The target was a bacterial CYTH domain-containing protein.

Target sequence: MILEIERKFLVLKEKLPPLGEGEKILQAYLGLDPVVRVRVTGQKGILTVKGKGLLSRQEIETGIEREKALALLKLRVAGSRVIEKTRHIITHGGKKWELDLFEGELAGLVVAEIELEAEDEEFTLPPWAGSEVTFDPRYQNANMAGMK

Starting minibinder: QSLLEYLQEFIDLFEKNNIKELAEFARKFYKELKENEGDEEKVREIVFEKFEEAGPVLNRQLKKIFKGELTKEQKDIVYRFGRLMLDAYKRYSQ

In silico complex, binder last:
């Protein structure tokens, strides 16, 4: 597998089943050239650096200490925000969905993603899936962080 | 490989695979970029505008995938074009 193949949907919150414990995620961007993203999840931090290039697969990711990741969030690009969300895993039709409940400045937004093995992989839409926003710029992480 | 070179490749792919709406979109994008080549501010504005315009077009193609109206090759081309548009947006939105 060379490209991540995922589809993204808005969520009809009133149709969600009860959710269990989720995983809190804090995320911010430190730069765009190259792209530098820091994420805090659970007891760890993750630093991701993406190289230049269109359709590029240059991506370097490494674990960092949680405390350092928290400090890096404060060094985010001026005018950008920290994305706050809680991620839940839901199975529907034998497929794993990642459902993100946004918090803080983006509170009220709920987005779900399904990762596919191929572009033509079939899956059923859960009753809670709303409009598809896979390529809608408004729902890309960098854009939601206020990056320009 | 440059955005213009990729756009030409996708124009060819869309035409060969009868994806007319995206072919027209890509041709317009290519023309606007080519006419403003060398003007970095204008190129950035064009990329922003085209990425926002691409959303509805791509969403219509994605609905065809759910309806089984696209071949495997067409699905791959549409998805890869969506990725190109995202990458261009991220690269030029600095």
């Amino acid at each position: 597998m060379i490209l991540e193949i995922e589809r993204k949907f808005l969520v009809l919150k009133e149709k969600l089943p009860p959710l269990g414990e989720g995983e809190k995620i804090l995320q911010a961007y430190l730069g765009l050239d190259p792209v530098v993203r820091v994420r805090v999840t659970g007891q760890k931090g993750i630093l991701t650096v993406k190289g230049k290039g269109l359709l590029s697969r240059q991506e370097i990711e490494t674990g960092i200490e949680r405390e350092k990741a928290l400090a890096l969030l404060k060094l985010r690009v001026a005018g950008s925000r920290v994305i706050e969300k809680t991620r839940h895993i839901i199975t529907h039709g034998g497929k794993k969905w990642e459902l993100d409940l946004f918090e803080g400045e983006l509170a009220g937004l709920v987005v779900a993603e399904i990762e596919l093995e191929a572009e033509d992989e079939e899956f059923t839409l859960p009753p809670w899936a709303g409009s598809e926003v896979t390529f809608d710029p408004r729902y890309q992480n960098a854009n939601m962080a206020g990056m320009k | 490989q440059s955005l213009l070179e990729y756009l030409q490749e996708f124009i060819d792919l869309f035409e060969k695979n009868n994806i007319k709406e995206l072919a027209e979109f890509a041709r317009k994008f290519y023309k606007e970029l080519k006419e403003n080549e060398g003007d970095e501010e204008k190129v950035r504005e064009i990329v922003f505008e085209k990425f926002e315009e691409a959303g509805p077009v791509l969403n219509r193609q994605l609905k065809k995938i759910f309806k089984g109206e696209l071949t495997k090759e067409q699905k791959d081309i549409v998805y890869r074009f969506g990725r190109l548009m995202l990458d261009a947006y991220k690269r030029y939105s600095q």

All structures and outcomes described here were predicted by computation, and none was tested in the laboratory.

## Mutant 1

Arg80Lys and Lys90Asp, both in binder helix 4, were predicted to boost binding. Lys90 had lacked a steady partner, whereas Asp90 formed a salt bridge with target Arg57. Position 80 only grazed the target with either side chain, so the charge reversal was the likelier cause, although it was not tested alone. This mutant became the running best.

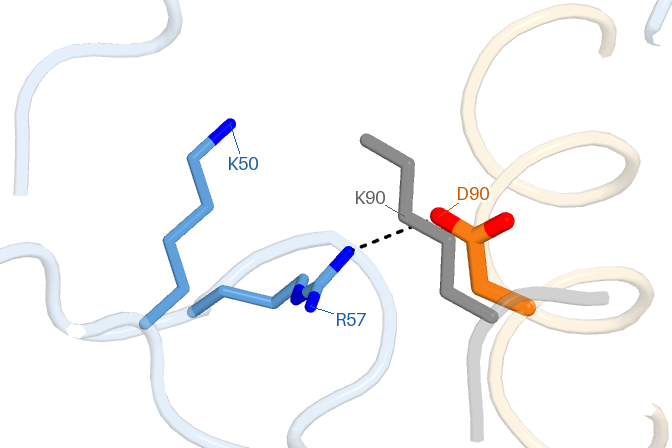
Lys90Asp near target Lys50 and Arg57, with the old side chain gray, the new one orange and target residues blue. These views use one predicted model apiece and draw its polar contacts as dashes; some don't hold up in repeat predictions, and the text doesn't count them.

## Mutant 2

With Phe66Val, Gly82Lys and Ala88Ile, predicted affinity was far lower. In helix 3, Phe66 had lain against target Arg7, Phe9, Phe123 and Leu125, and valine held none of them. In helix 4, Lys82 gained a salt bridge to target Glu119 and Ile88 met target Leu54, but the binder shifted and its Leu62 lost contacts. No single replacement could be blamed, and all were discarded.

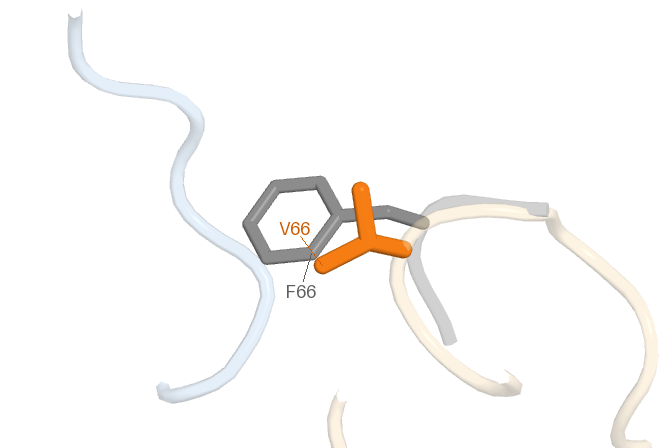
Phe66Val, with the old binder overlaid on the new pose and no target residue near enough to draw.

## Mutant 3

Ile65Ser, Lys75Met and Arg91Glu greatly improved predicted binding and were carried forward. Ile65 had only brushed target Arg7, but serine hydrogen-bonded to it. Met75 also reached that arginine while staying against target Asp120, and position 91 remained peripheral. Removing positive charges near target Arg7 and Lys52 may have helped, though the contributions were not separated.

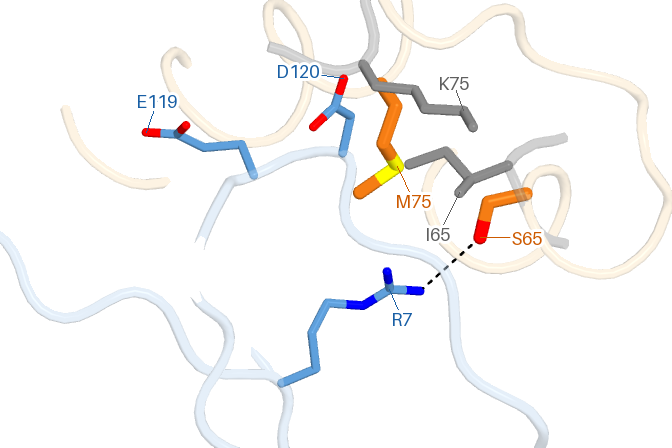
Lys75Met and Ile65Ser with target Arg7, Glu119 and Asp120.

## Mutant 4

Phe66Ala with Ala88Ile made the modelled interface deteriorate sharply, and neither was kept. Alanine lost all the ring's contacts, and binder Ser65 lost its hydrogen bond to target Arg7. Ile88 hardly reached target Leu54. Uncovering a hydrophobic patch was a plausible cause, but Ala88Ile, shared with mutant 2, could not be excluded.

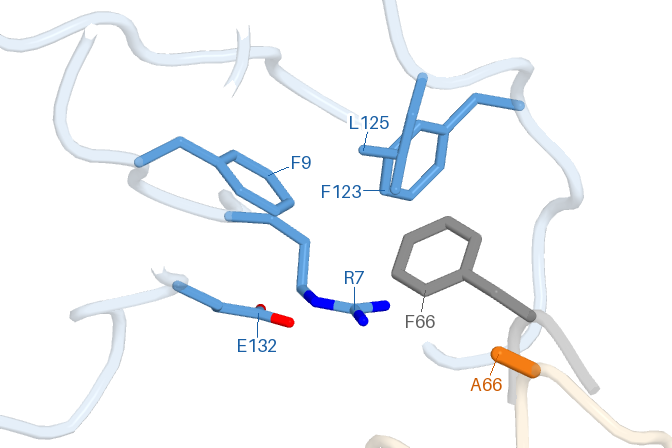
Phe66Ala with target Arg7, Phe9, Phe123, Leu125 and Glu132.

## Mutant 5

Leu62Thr, in helix 3, was far inferior by the score and was dropped. Leucine had rested against target Arg7, Glu132 and Phe135, while threonine retained only the glutamate, adding a hydrogen bond to it. Binder Ser65 also lost its bond to target Arg7. A new polar contact apparently could not replace leucine's longer nonpolar reach.

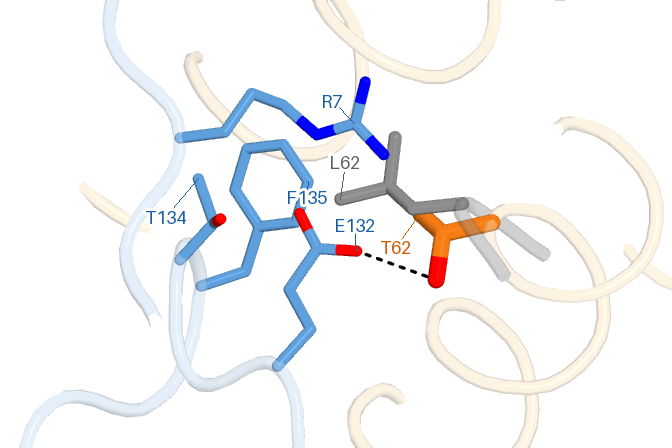
Leu62Thr among target Arg7, Glu132, Thr134 and Phe135.

## Mutant 6

Gly55Val and Asp76Arg gave higher predicted affinity and a new running best. Asp76 had faced a like charge on target Glu119, whereas arginine lay along that residue and formed a salt bridge with target Asp120. Val55 added contact with target Asp136 and may have steadied helix 3, since glycine favors helices poorly. Either replacement could have contributed.

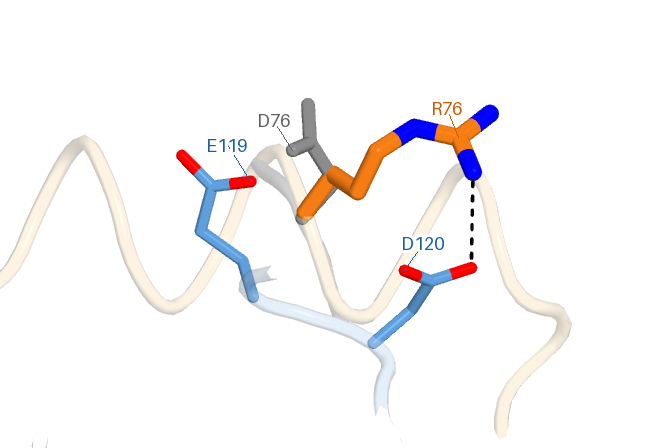
Asp76Arg beside target Glu119 and Asp120.

## Mutant 7

Arg83Gly left predicted binding essentially unchanged and was not adopted. The arginine in helix 4 had leaned on target Leu55, which glycine scarcely reached. That contact seemed dispensable, perhaps because several other binder residues covered the same leucine.

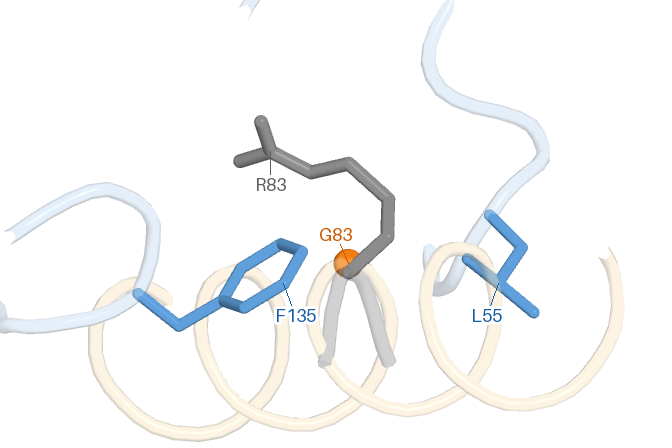
Arg83Gly with target Leu55 and Phe135.

## Mutant 8

Phe66Val, now alone, was about level with the running best by the score. Valine kept only target Leu125 from the ring's former partners. Target Arg7 exchanged its hydrogen bond with binder Ser65 for one with the backbone of binder Leu62. Phe66 stayed, but the ring was not essential in this background, a caution against blaming mutant 2 on valine alone.

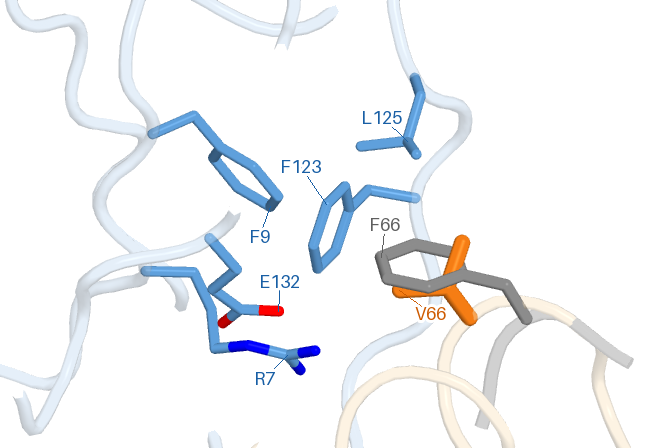
Phe66Val with target Arg7, Phe9, Phe123, Leu125 and Glu132.

## Mutant 9

Val55Lys made little difference to predicted affinity, so valine remained. Lysine preserved the contact with target Asp136 and added a salt bridge, but also approached target Arg138. Attraction and repulsion may have cancelled on this loop of mixed charge.

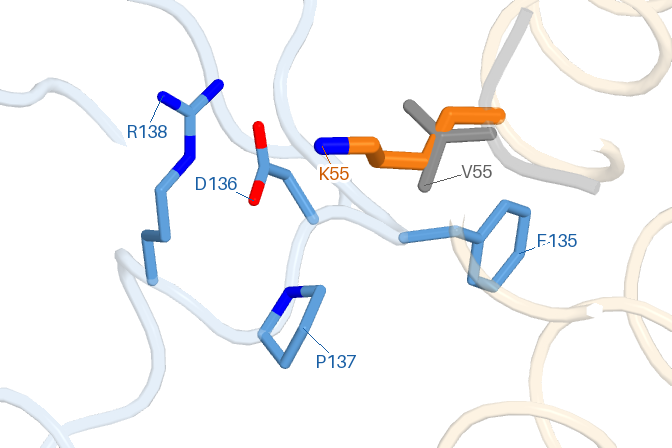
Val55Lys near target Phe135, Asp136, Pro137 and Arg138.

## Mutant 10

After Glu91Thr, predicted binding was about the same, and glutamate was retained. Both side chains, near the end of helix 4, merely skimmed target Gly53 and Leu54, so there was probably little to lose.

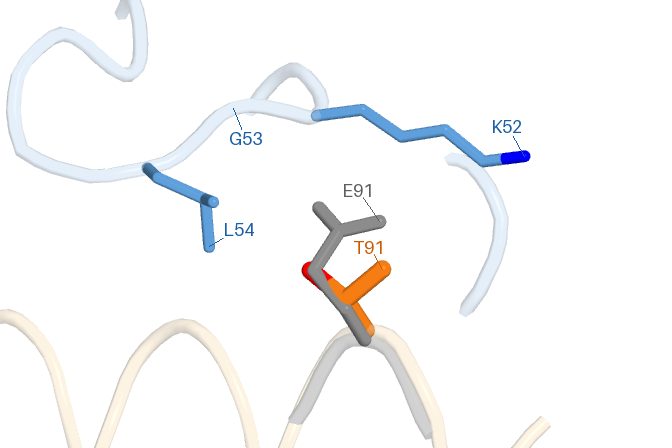
Glu91Thr beside target Lys52, Gly53 and Leu54.

## Mutant 11

Phe51Trp and Gln94Asn were neither superior nor inferior by the score, and were set aside. Tryptophan sat against target Pro137 as phenylalanine had, finding no new partner for its larger ring. At the binder's tail, Asn94 made firmer contact with target Leu32 without evident benefit.

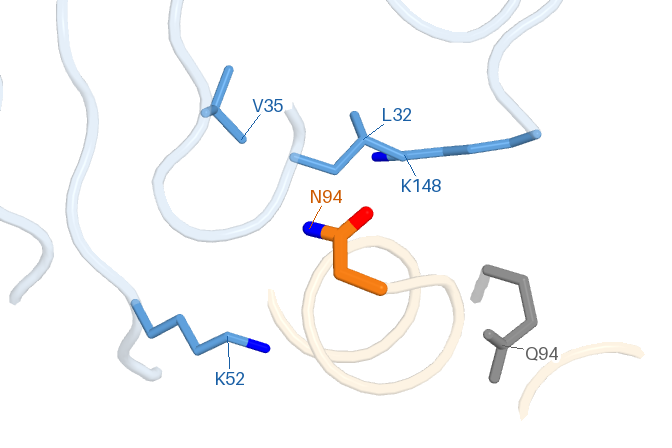
Gln94Asn with target Leu32, Val35, Lys52 and Lys148.

## Mutant 12

With Ser65Ala, predicted affinity held steady. Lacking a hydroxyl, alanine gave up the hydrogen bond to target Arg7. Serine was kept, but its bond appeared to add little here, casting doubt on it as the source of mutant 3's gain.

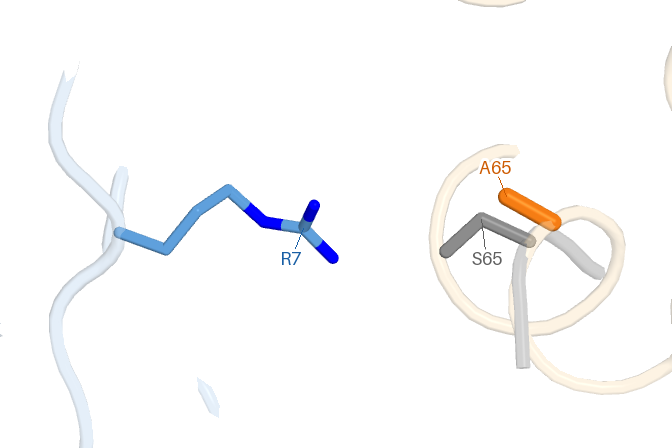
Ser65Ala beside target Arg7.

## Mutant 13

Glu91Asn had no appreciable effect on predicted binding and was not kept. Asparagine hydrogen-bonded to the backbone of target Gly53, which glutamate had only grazed. At an interface edge, such a bond may simply replace one with water.

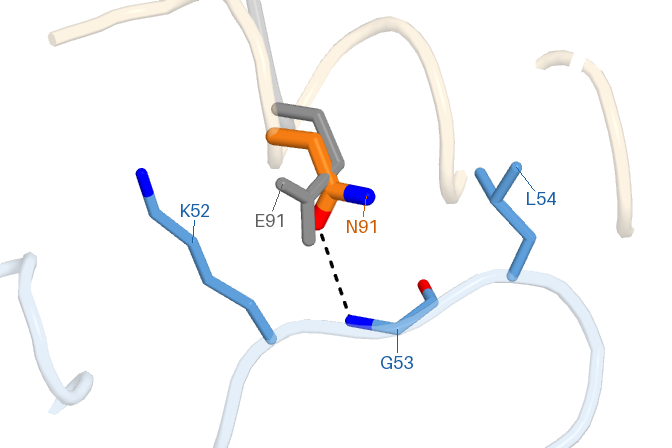
Glu91Asn with target Lys52, Gly53 and Leu54.

## Mutant 14

Leu84Lys, Leu86Val and Glu91Asp, all in helix 4, were predicted to diminish binding and were rejected. Lys84 traded nonpolar contact with target Leu54 and Leu55 for a hydrogen bond to the former's backbone. Val86 no longer reached target Pro137, and binder Phe10 and Asp87 lost contacts with the target's leucine pair. These losses probably outweighed the new salt bridge from Asp91 to target Arg57.

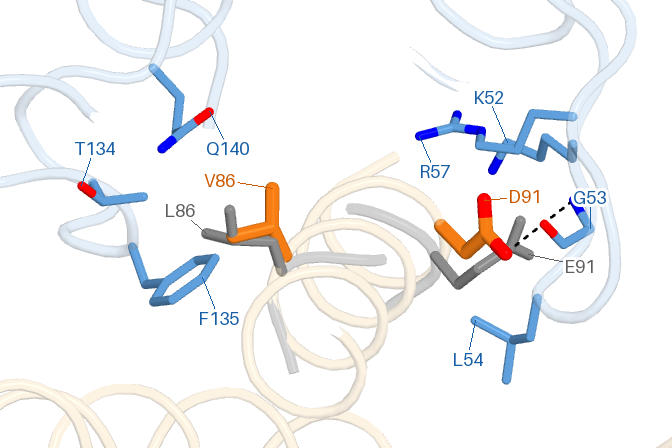
Leu86Val and Glu91Asp with target residues including Lys52, Arg57, Phe135 and Gln140.

## Mutant 15

Phe51Val improved the modelled interface and entered the running best. The smaller side chain in helix 3 touched target Pro137 just as the ring had, so the contacts did not explain the gain.

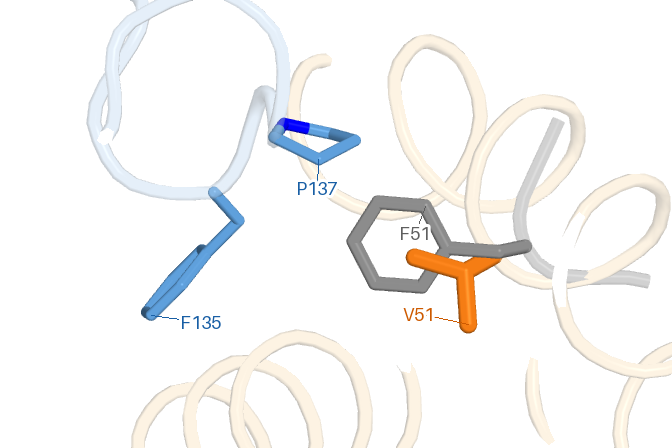
Phe51Val near target Phe135 and Pro137.

## Mutant 16

Met75Val produced no clear change in predicted affinity, and methionine stayed. Both residues met target Asp120, suggesting that a shorter nonpolar side chain sufficed at this position in helix 4.

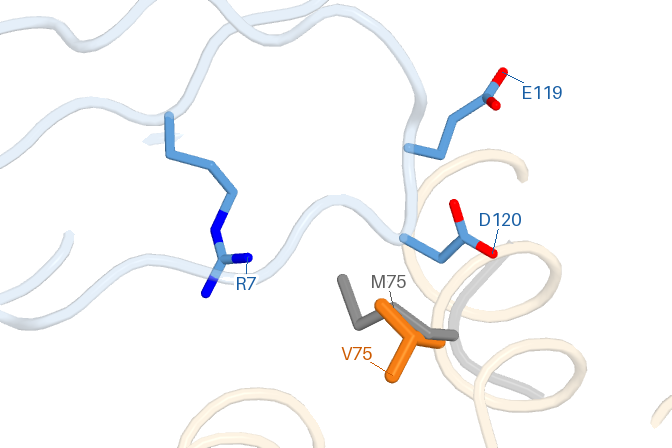
Met75Val with target Arg7, Glu119 and Asp120.

## Mutant 17

With Leu3Gln and Phe10Leu in helix 1, predicted binding was reduced, and neither was retained. Gln3 still touched target Leu54, but Leu10 lost the ring's contact with target Leu55. Binder Tyr6 also lost its packing and hydrogen bond with target Leu54. Poorer hydrophobic cover of this loop was a likely cause, although neither replacement was isolated.

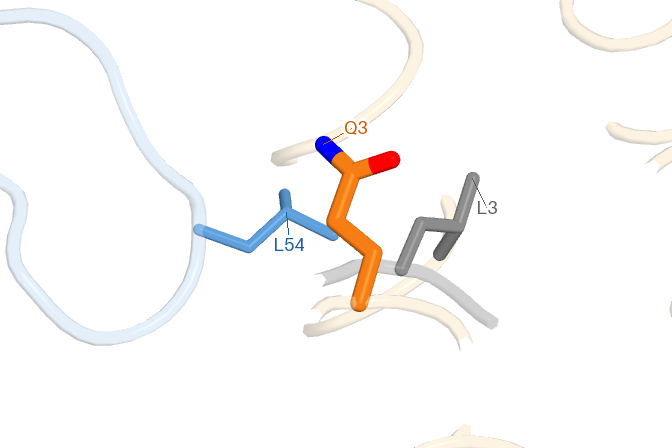
Leu3Gln near target Leu54, with the old binder overlaid on the new pose.

## What the predictions favored

The overall best was mutant 15, far superior to the start by the score and with a confidently predicted interface. It carried Phe51Val, Gly55Val, Ile65Ser, Lys75Met, Asp76Arg, Arg80Lys, Lys90Asp and Arg91Glu.

Final sequence: QSLLEYLQEFIDLFEKNNIKELAEFARKFYKELKENEGDEEKVREIVFEKVEEAVPVLNRQLKKSFKGELTKEQMRIVYKFGRLMLDAYDEYSQ

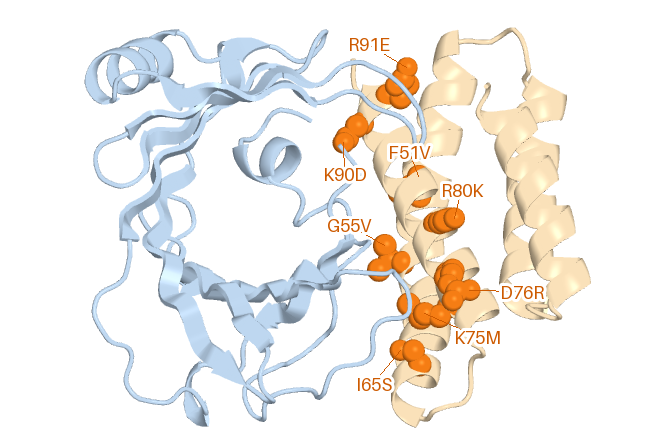
The final complex, with the target pale blue, the binder pale orange and side chains that differ from the start as orange spheres.

The predictions favored nonpolar cover of two target regions. Around target Phe135 and Pro137, the clearest preferences were binder leucine over threonine at 62 and valine over an aromatic ring at 51, with Leu58, Tyr79 and Leu86 adding contact. Nearby, binder position 66 accepted phenylalanine or, in one background, valine against target Leu125. The second region, target Leu54 and Leu55, was covered by binder Leu3, Tyr6, Phe10 and Leu84.

Complementary charges also appeared favorable, although each arrived with another replacement: binder Arg76 beside target Glu119 and Asp120, and binder Asp90 beside target Arg57. Binder positions 55, 65, 75, 83 and 91 tolerated the single replacements tried. The predictions argued against giving up hydrophobic contact at binder position 62, and less certainly at 10, 66, 84 and 86, even where a hydrogen bond or salt bridge was gained in exchange.